A surface that mixes greasy side chains with charged ones poses a double problem: a binder must cover the hydrocarbon while leaving each charge either a partner or access to water. Such a site lies on a serine-threonine/tyrosine-protein kinase catalytic domain-containing protein from Oryzeae, the rice tribe. Nothing here has been assayed; all structures and effects on binding are a model's predictions.

The target, possibly just one domain of that protein, is: MKGHLTAKADVFAFGVVTLETVAGRLNTDNSLEESKIYLLEWVWSLYEKKQVLGIVDPRLKAFNPKEAMRVIHVALLCTQGSPHQ

The starting 93-residue minibinder is: MSLKQVKIAAKKFLSLAKKMSPSEQDKAGKIFAKLLFKMSLVDRVTFTLLFRILGKHDEELWSLGMSNLQYGDPNDDDEEVNKAVDEILKDVQ

The predicted pose of the binder on its target:
């Protein structure tokens, strides 16, 4: 497989899949309230309010908050990069 | 779970799903979700990333699995699903 531009696209997709997994939902879900339809917009809005742990799948009974924050931060960094680079 | 154990589980799930017919894909989605229900947050992330890499980005199976994770019943008592989940996880302990 070629690694140049596809590596950047893979990094972005990696970030999205990670956030989908953490939140337990797909990236787009039109059945949800407007502020949550697009996962990345919802995550960034909560991140700016220092409430981003609110995205964690409510069916997880327990999780380590420091680990969750670390995973979410890495995923957000992955989505900041341009897929073209 | 260790990284090695999660990788084994991901490979076993993908091998199982590959043998399933198109009419059995809903069951594959249920198995995917039930595996994740038994995993910690970090293990889920490791598993799903390995699933995407090793499974060559099978978007249909991904969507089925995630829909079952989001909207499925974690206490669903489907014997075939439960047996498959147990088989996938038995060698990772």

The target presents helical residues, including Phe14, Val17, Glu20 and Thr21, alongside loops carrying Gly24 to Leu32 and Asp57 to Phe63. The binder meets them mainly with helices 3 and 4. Each round makes substitutions in the parent, the best binder so far.

Round 1 combines R52A, Q70D and Y71K. In the binder, Arg52 rests against target Val17, Gln70 touches target Arg25 and hydrogen-bonds to Asp29 and Arg59, and Tyr71 hydrogen-bonds to target Asp29 and Ser31. The predicted result is a large loss of binding. Ala52 has no steady partner, Lys71 only grazes target Arg59, and Asp70 sits near target Asp29. Charge repulsion probably compounds the lost contacts.

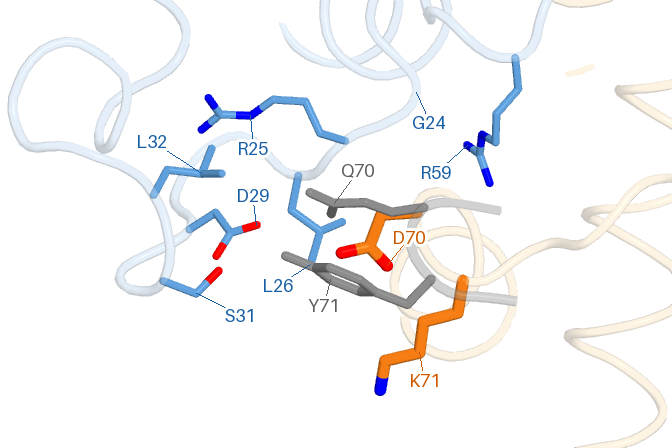
Q70D and Y71K near target Arg25, Asp29, Ser31 and Arg59, with old side chains gray, new ones orange and target residues blue. In every panel, a dashed line is a polar contact in that particular model; only those that persist from model to model count as bonds in the text.

Round 2 makes T48Y, L69D and G72Y. Thr48, in helix 3, hydrogen-bonds to target Thr21; Leu69 covers target Gly24; and both Leu69 and Gly72 make backbone hydrogen bonds to target Arg59. The variant is predicted to be a much weaker binder than the parent, and cannot be placed reliably. Crowding by either tyrosine, or a charge replacing leucine, could be responsible.

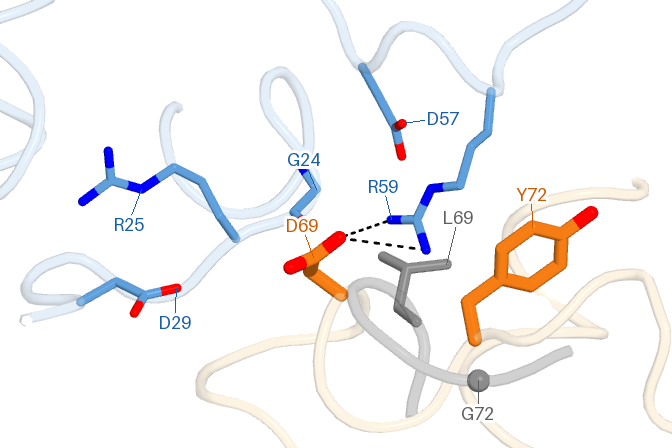
L69D and G72Y near target Gly24, Asp57 and Arg59.

Consider next R44H, W62L and M66K. Arg44 forms a salt bridge with target Asp57 and touches Leu60. In helix 4, Trp62 lies against target Val17, Glu20 and Leu26, hydrogen-bonding to Glu20, while Met66 spans target Glu20 and Gly24 to Leu26. Computed affinity falls sharply, and the binding position becomes uncertain. Ion pairing and nonpolar coverage change together, so their effects cannot be separated.

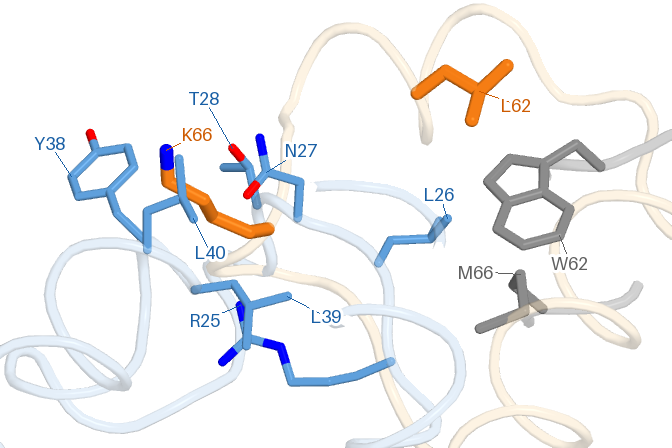
M66K and W62L, overlaid on the parent's pose, near target Arg25, Leu26 and Tyr38.

Round 4 tests A10V, at a helix 1 position without steady target contact. This variant is expected to bind more tightly, and becomes the parent. Val10 has no steady contact either, so the interface offers no explanation; better packing within the binder is one possibility.

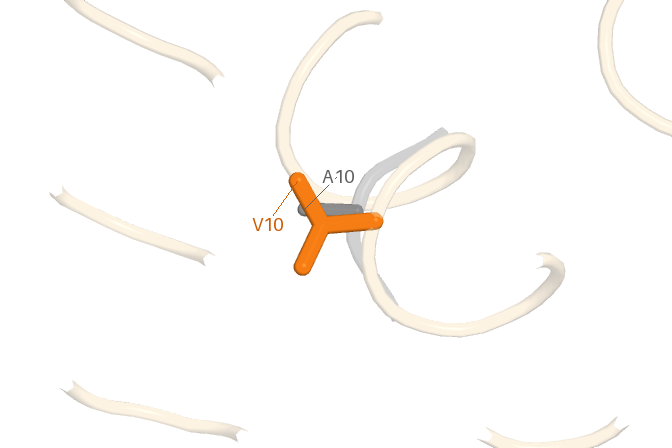
A10V, with no target residue close enough to draw.

Round 5 brings V45I, M66E and Y71F. Val45 sits against target Thr18 and Thr21, Met66 lies beside target Glu20, and Tyr71 bonds to target Asp29 and Ser31. The prediction is a heavy loss, with no dependable bound structure. Glu66 might repel target Glu20, Phe71 lacks a hydrogen-bonding hydroxyl, and Ile45 may crowd the threonines.

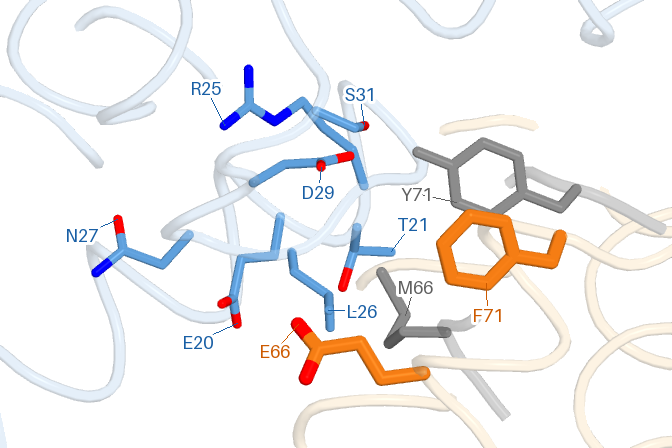
M66E and Y71F near target Glu20, Arg25, Asp29 and Ser31.

Round 6 joins W62F, Q70F and D73Q. Trp62 covers target Val17, Glu20 and Leu26, Gln70 bonds to target Asp29 and Arg59, and the loop residue Asp73 brushes target Arg59. The modelled binder is far weaker than its parent. Phe62 retains only Val17, and Gln73 has no steady contact. Phe70 loses the hydrogen bonds and spreads over target Glu20 and Gly24 to Leu26, while binder Met66 shifts from Glu20 and Gly24 to Thr21. The new packing apparently fails to repay what it displaces.

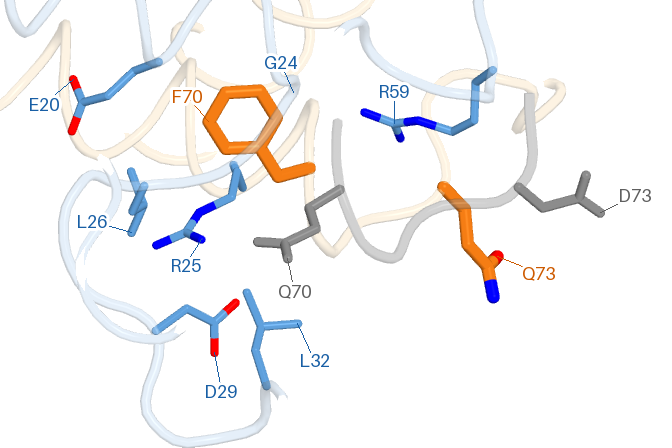
Q70F and D73Q near target Glu20, Arg25, Asp29 and Arg59.

Now take L14I, M66I and Q70R. Binder Leu14, in helix 1, has no steady target contact; Met66 and Gln70 both touch target Arg25, and Gln70 also bonds to Asp29. Predicted affinity rises, and all three are carried forward. Ile14 still lacks a partner, and Ile66 keeps target Arg25 and Leu26. Arg70 gives up the Asp29 bond but rests on target Gly24 and retains the backbone bond to Arg59. Its long chain may suit this loop, though no substitution can be credited individually.

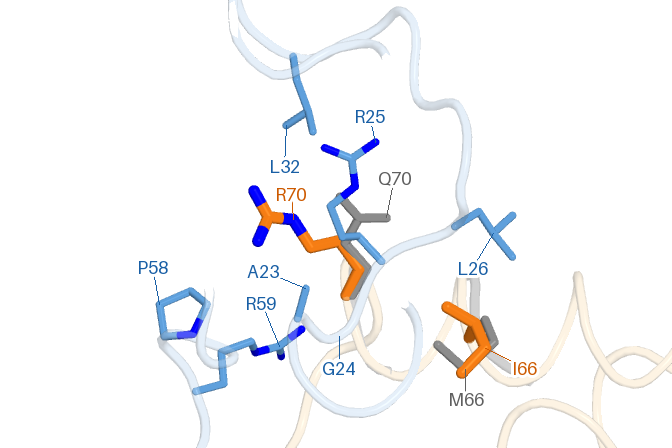
Q70R and M66I near target Gly24, Arg25, Leu26 and Arg59.

Round 8 pairs K7E with T48S. Lys7, in helix 1, has no steady target contact, whereas Thr48 touches and hydrogen-bonds to target Thr21. Tighter binding is predicted, and both enter the parent. Ser48 preserves those interactions without threonine's methyl group, and Glu7 gains none. The contacts therefore leave the improvement unexplained.

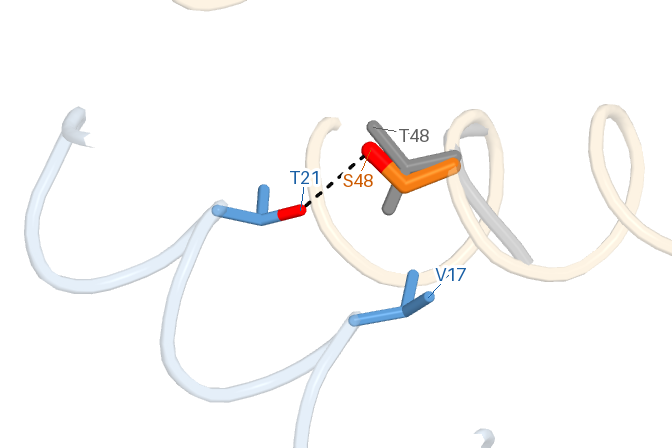
T48S near target Val17 and Thr21.

Round 9 makes D73E, lengthening an acid that just reaches target Arg59. The computed outcome is essentially no change, so Asp73 stays. Glu73 makes the same glancing contact, suggesting that the extra methylene matters little at this edge.

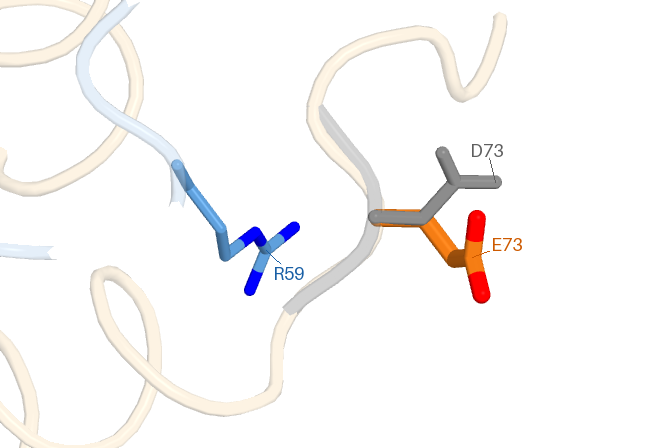
D73E near target Arg59.

Round 10 combines V42N, L49I and I66G. Val42 touches target Glu67, Leu49 lies against target Phe14 and Val17, and Ile66 covers target Arg25 and Leu26. The variant is predicted to be a far weaker binder, with no well-defined placement. Glycine removes a packing side chain and can destabilize a helix, although the polar Asn42 or differently branched Ile49 may contribute.

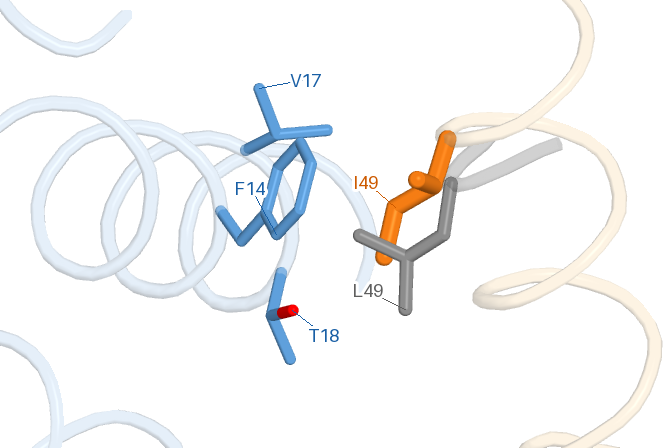
L49I near target Phe14, Val17 and Thr18.

Consider W62K alone. Trp62 lies against target Val17 and Glu20 and hydrogen-bonds to the latter. Expected affinity drops steeply, and the binder has no trustworthy pose. Lysine could in principle pair with glutamate, but charge seems a poor replacement for indole, which offers both a broad nonpolar face and an NH donor.

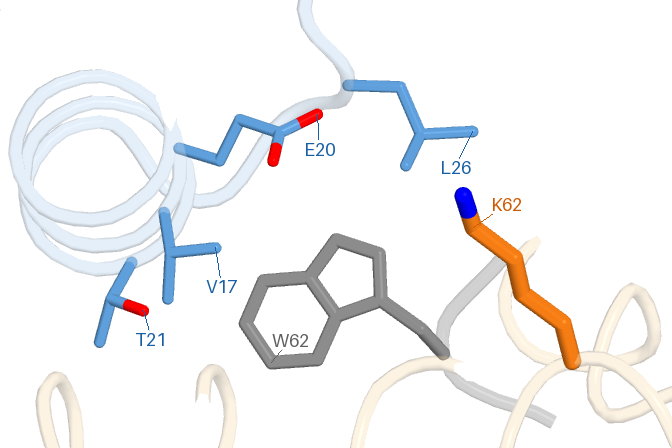
W62K, overlaid on the parent's pose, near target Val17, Glu20 and Leu26.

Round 12 makes L49H and W62F. Both original residues touch target Val17; Leu49 also meets Phe14, and Trp62 bonds to Glu20. The variant is predicted to bind much more loosely, in no clear orientation. Histidine brings polarity to a greasy patch and phenylalanine lacks the indole NH, so either could be costly.

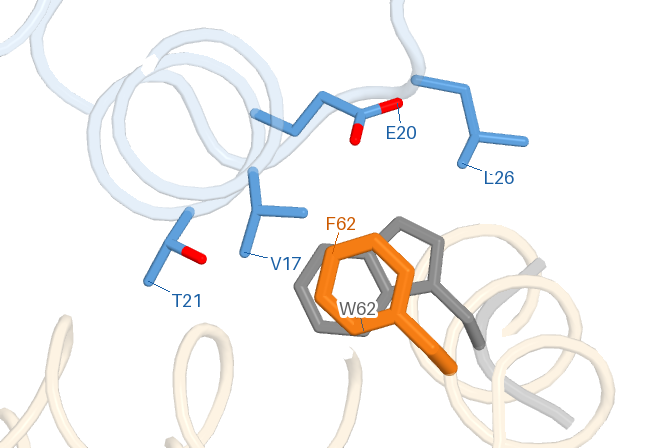
W62F, overlaid on the parent's pose, near target Val17, Glu20 and Thr21.

Round 13 introduces S48V, S63A and G72P. Ser48 bonds to target Thr21, Ser63 skims target Leu26, and the Gly72 backbone bonds to target Arg59. The model returns a large loss and no reliable complex. Valine removes a hydroxyl, while proline restricts the backbone and lacks an amide hydrogen; either might disrupt a hydrogen bond.

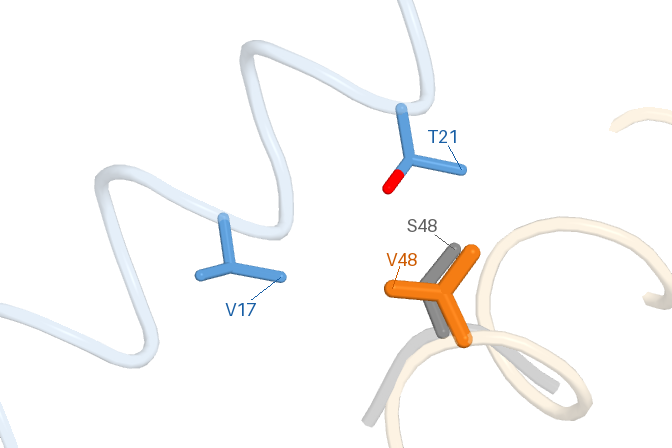
S48V near target Val17 and Thr21.

Round 14 couples W62S with R70E. Trp62 engages target Val17 and Glu20, while Arg70 now lies along target Gly24 and Pro58, its backbone bonded to Arg59. This is predicted to be a much weaker binder, of uncertain pose. Losing the indole may suffice, as round 11 suggests, so the cost of the charge reversal is unknown.

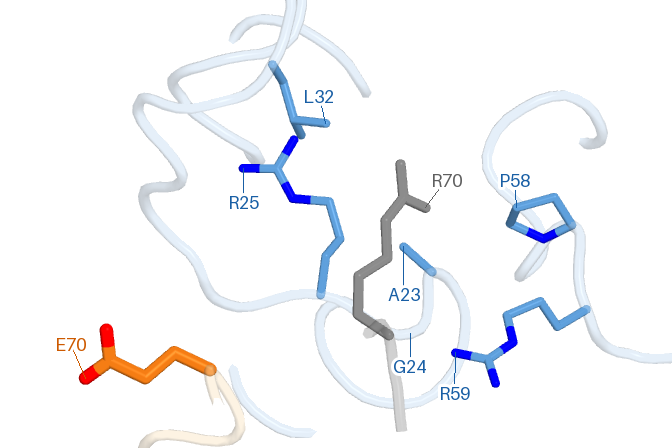
R70E, overlaid on the parent's pose, near target Gly24, Pro58 and Arg59.

Take L69E and Y71V, both in helix 4. Leu69 covers target Gly24 and bonds through its backbone to Arg59; Tyr71 leans on target Asp29 and bonds to it and Ser31. Modelled affinity is greatly lowered. Both replacements merely graze target Arg59, binder Arg70 loses Gly24, and the backbone bonds from Arg70 and Gly72 to Arg59 disappear. The original side chains probably help position this whole segment.

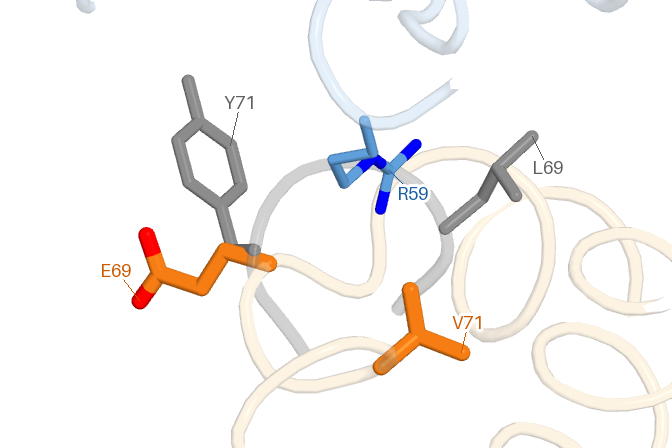
Y71V and L69E near target Arg59, with the parent overlaid on the variant's pose.

Round 16 makes L41R and S67A. Leu41, in helix 3, nestles among target Val22, Leu60, Phe63 and Ala68, whereas Ser67 only brushes target Leu26. Binding is predicted to be far looser, with no settled arrangement. Forcing a charge into that hydrophobic pocket is the likelier cause, though it is not tested alone.

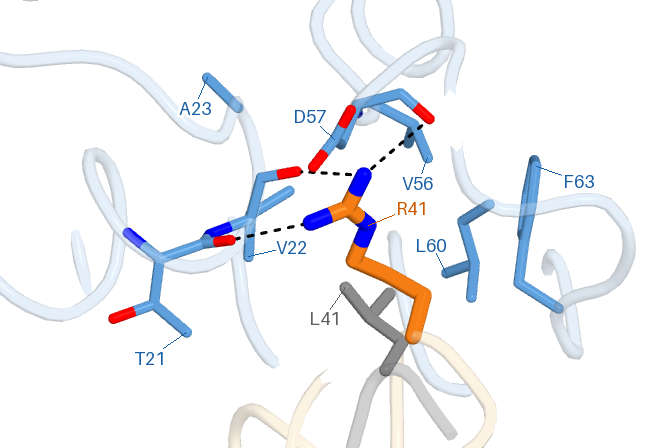
L41R near target Val22, Leu60 and Phe63.

Round 17 tests R44Y, replacing the arginine that forms a salt bridge with target Asp57. The prediction is a large loss, and the binder cannot be positioned with confidence. Tyrosine cannot supply the positive charge, nor reliably can the histidine of round 3, which suggests that the ion pair matters.

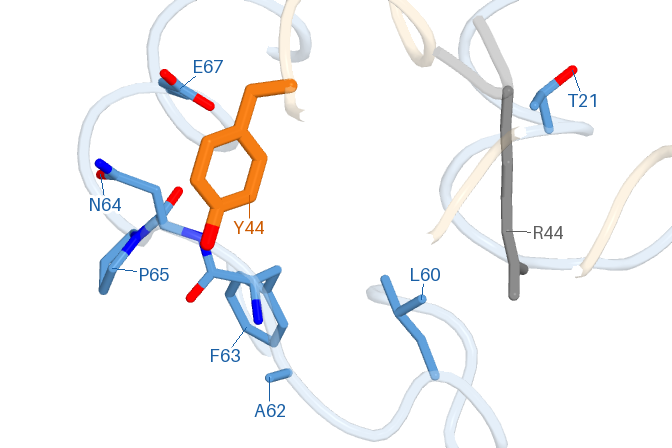
R44Y, overlaid on the parent's pose, near target Thr21, Leu60 and Phe63.

The best design is thus the parent from round 8, carrying K7E, A10V, L14I, T48S, M66I and Q70R. It is predicted to bind far better than the start, through a confidently modelled interface.

Its sequence is: MSLKQVEIAVKKFISLAKKMSPSEQDKAGKIFAKLLFKMSLVDRVTFSLLFRILGKHDEELWSLGISNLRYGDPNDDDEEVNKAVDEILKDVQ

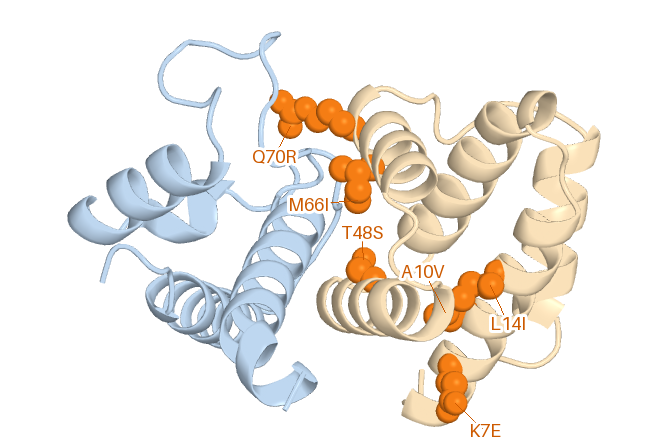
The final complex, with the target pale blue, the binder pale orange and side chains that differ from the start as orange spheres.

For this target, the predictions favor nonpolar binder side chains at Leu41, in the pocket by target Leu60 and Phe63, and at Val45 and Leu49, over target Thr21, Val17 and Phe14. The clearest preferences, supported by single substitutions, are for Arg44 opposite target Asp57 and Trp62 against target Val17 and Glu20. Evidence from combined changes favors a small hydroxyl side chain at binder position 48 for target Thr21, hydrophobic Ile66 and Leu69 along the loop from target Gly24 to Leu26, and Tyr71 for target Asp29 and Ser31. Binder Arg70 and a flexible Gly72 join Leu69 in backbone bonding to target Arg59. Changes away from the interface can also help, as Val10 suggests. The predictions argue against charges at binder positions 41, 62, 66 and 69, an acid at 70, bulk at 48 or 72, and giving up the indole or the salt bridge.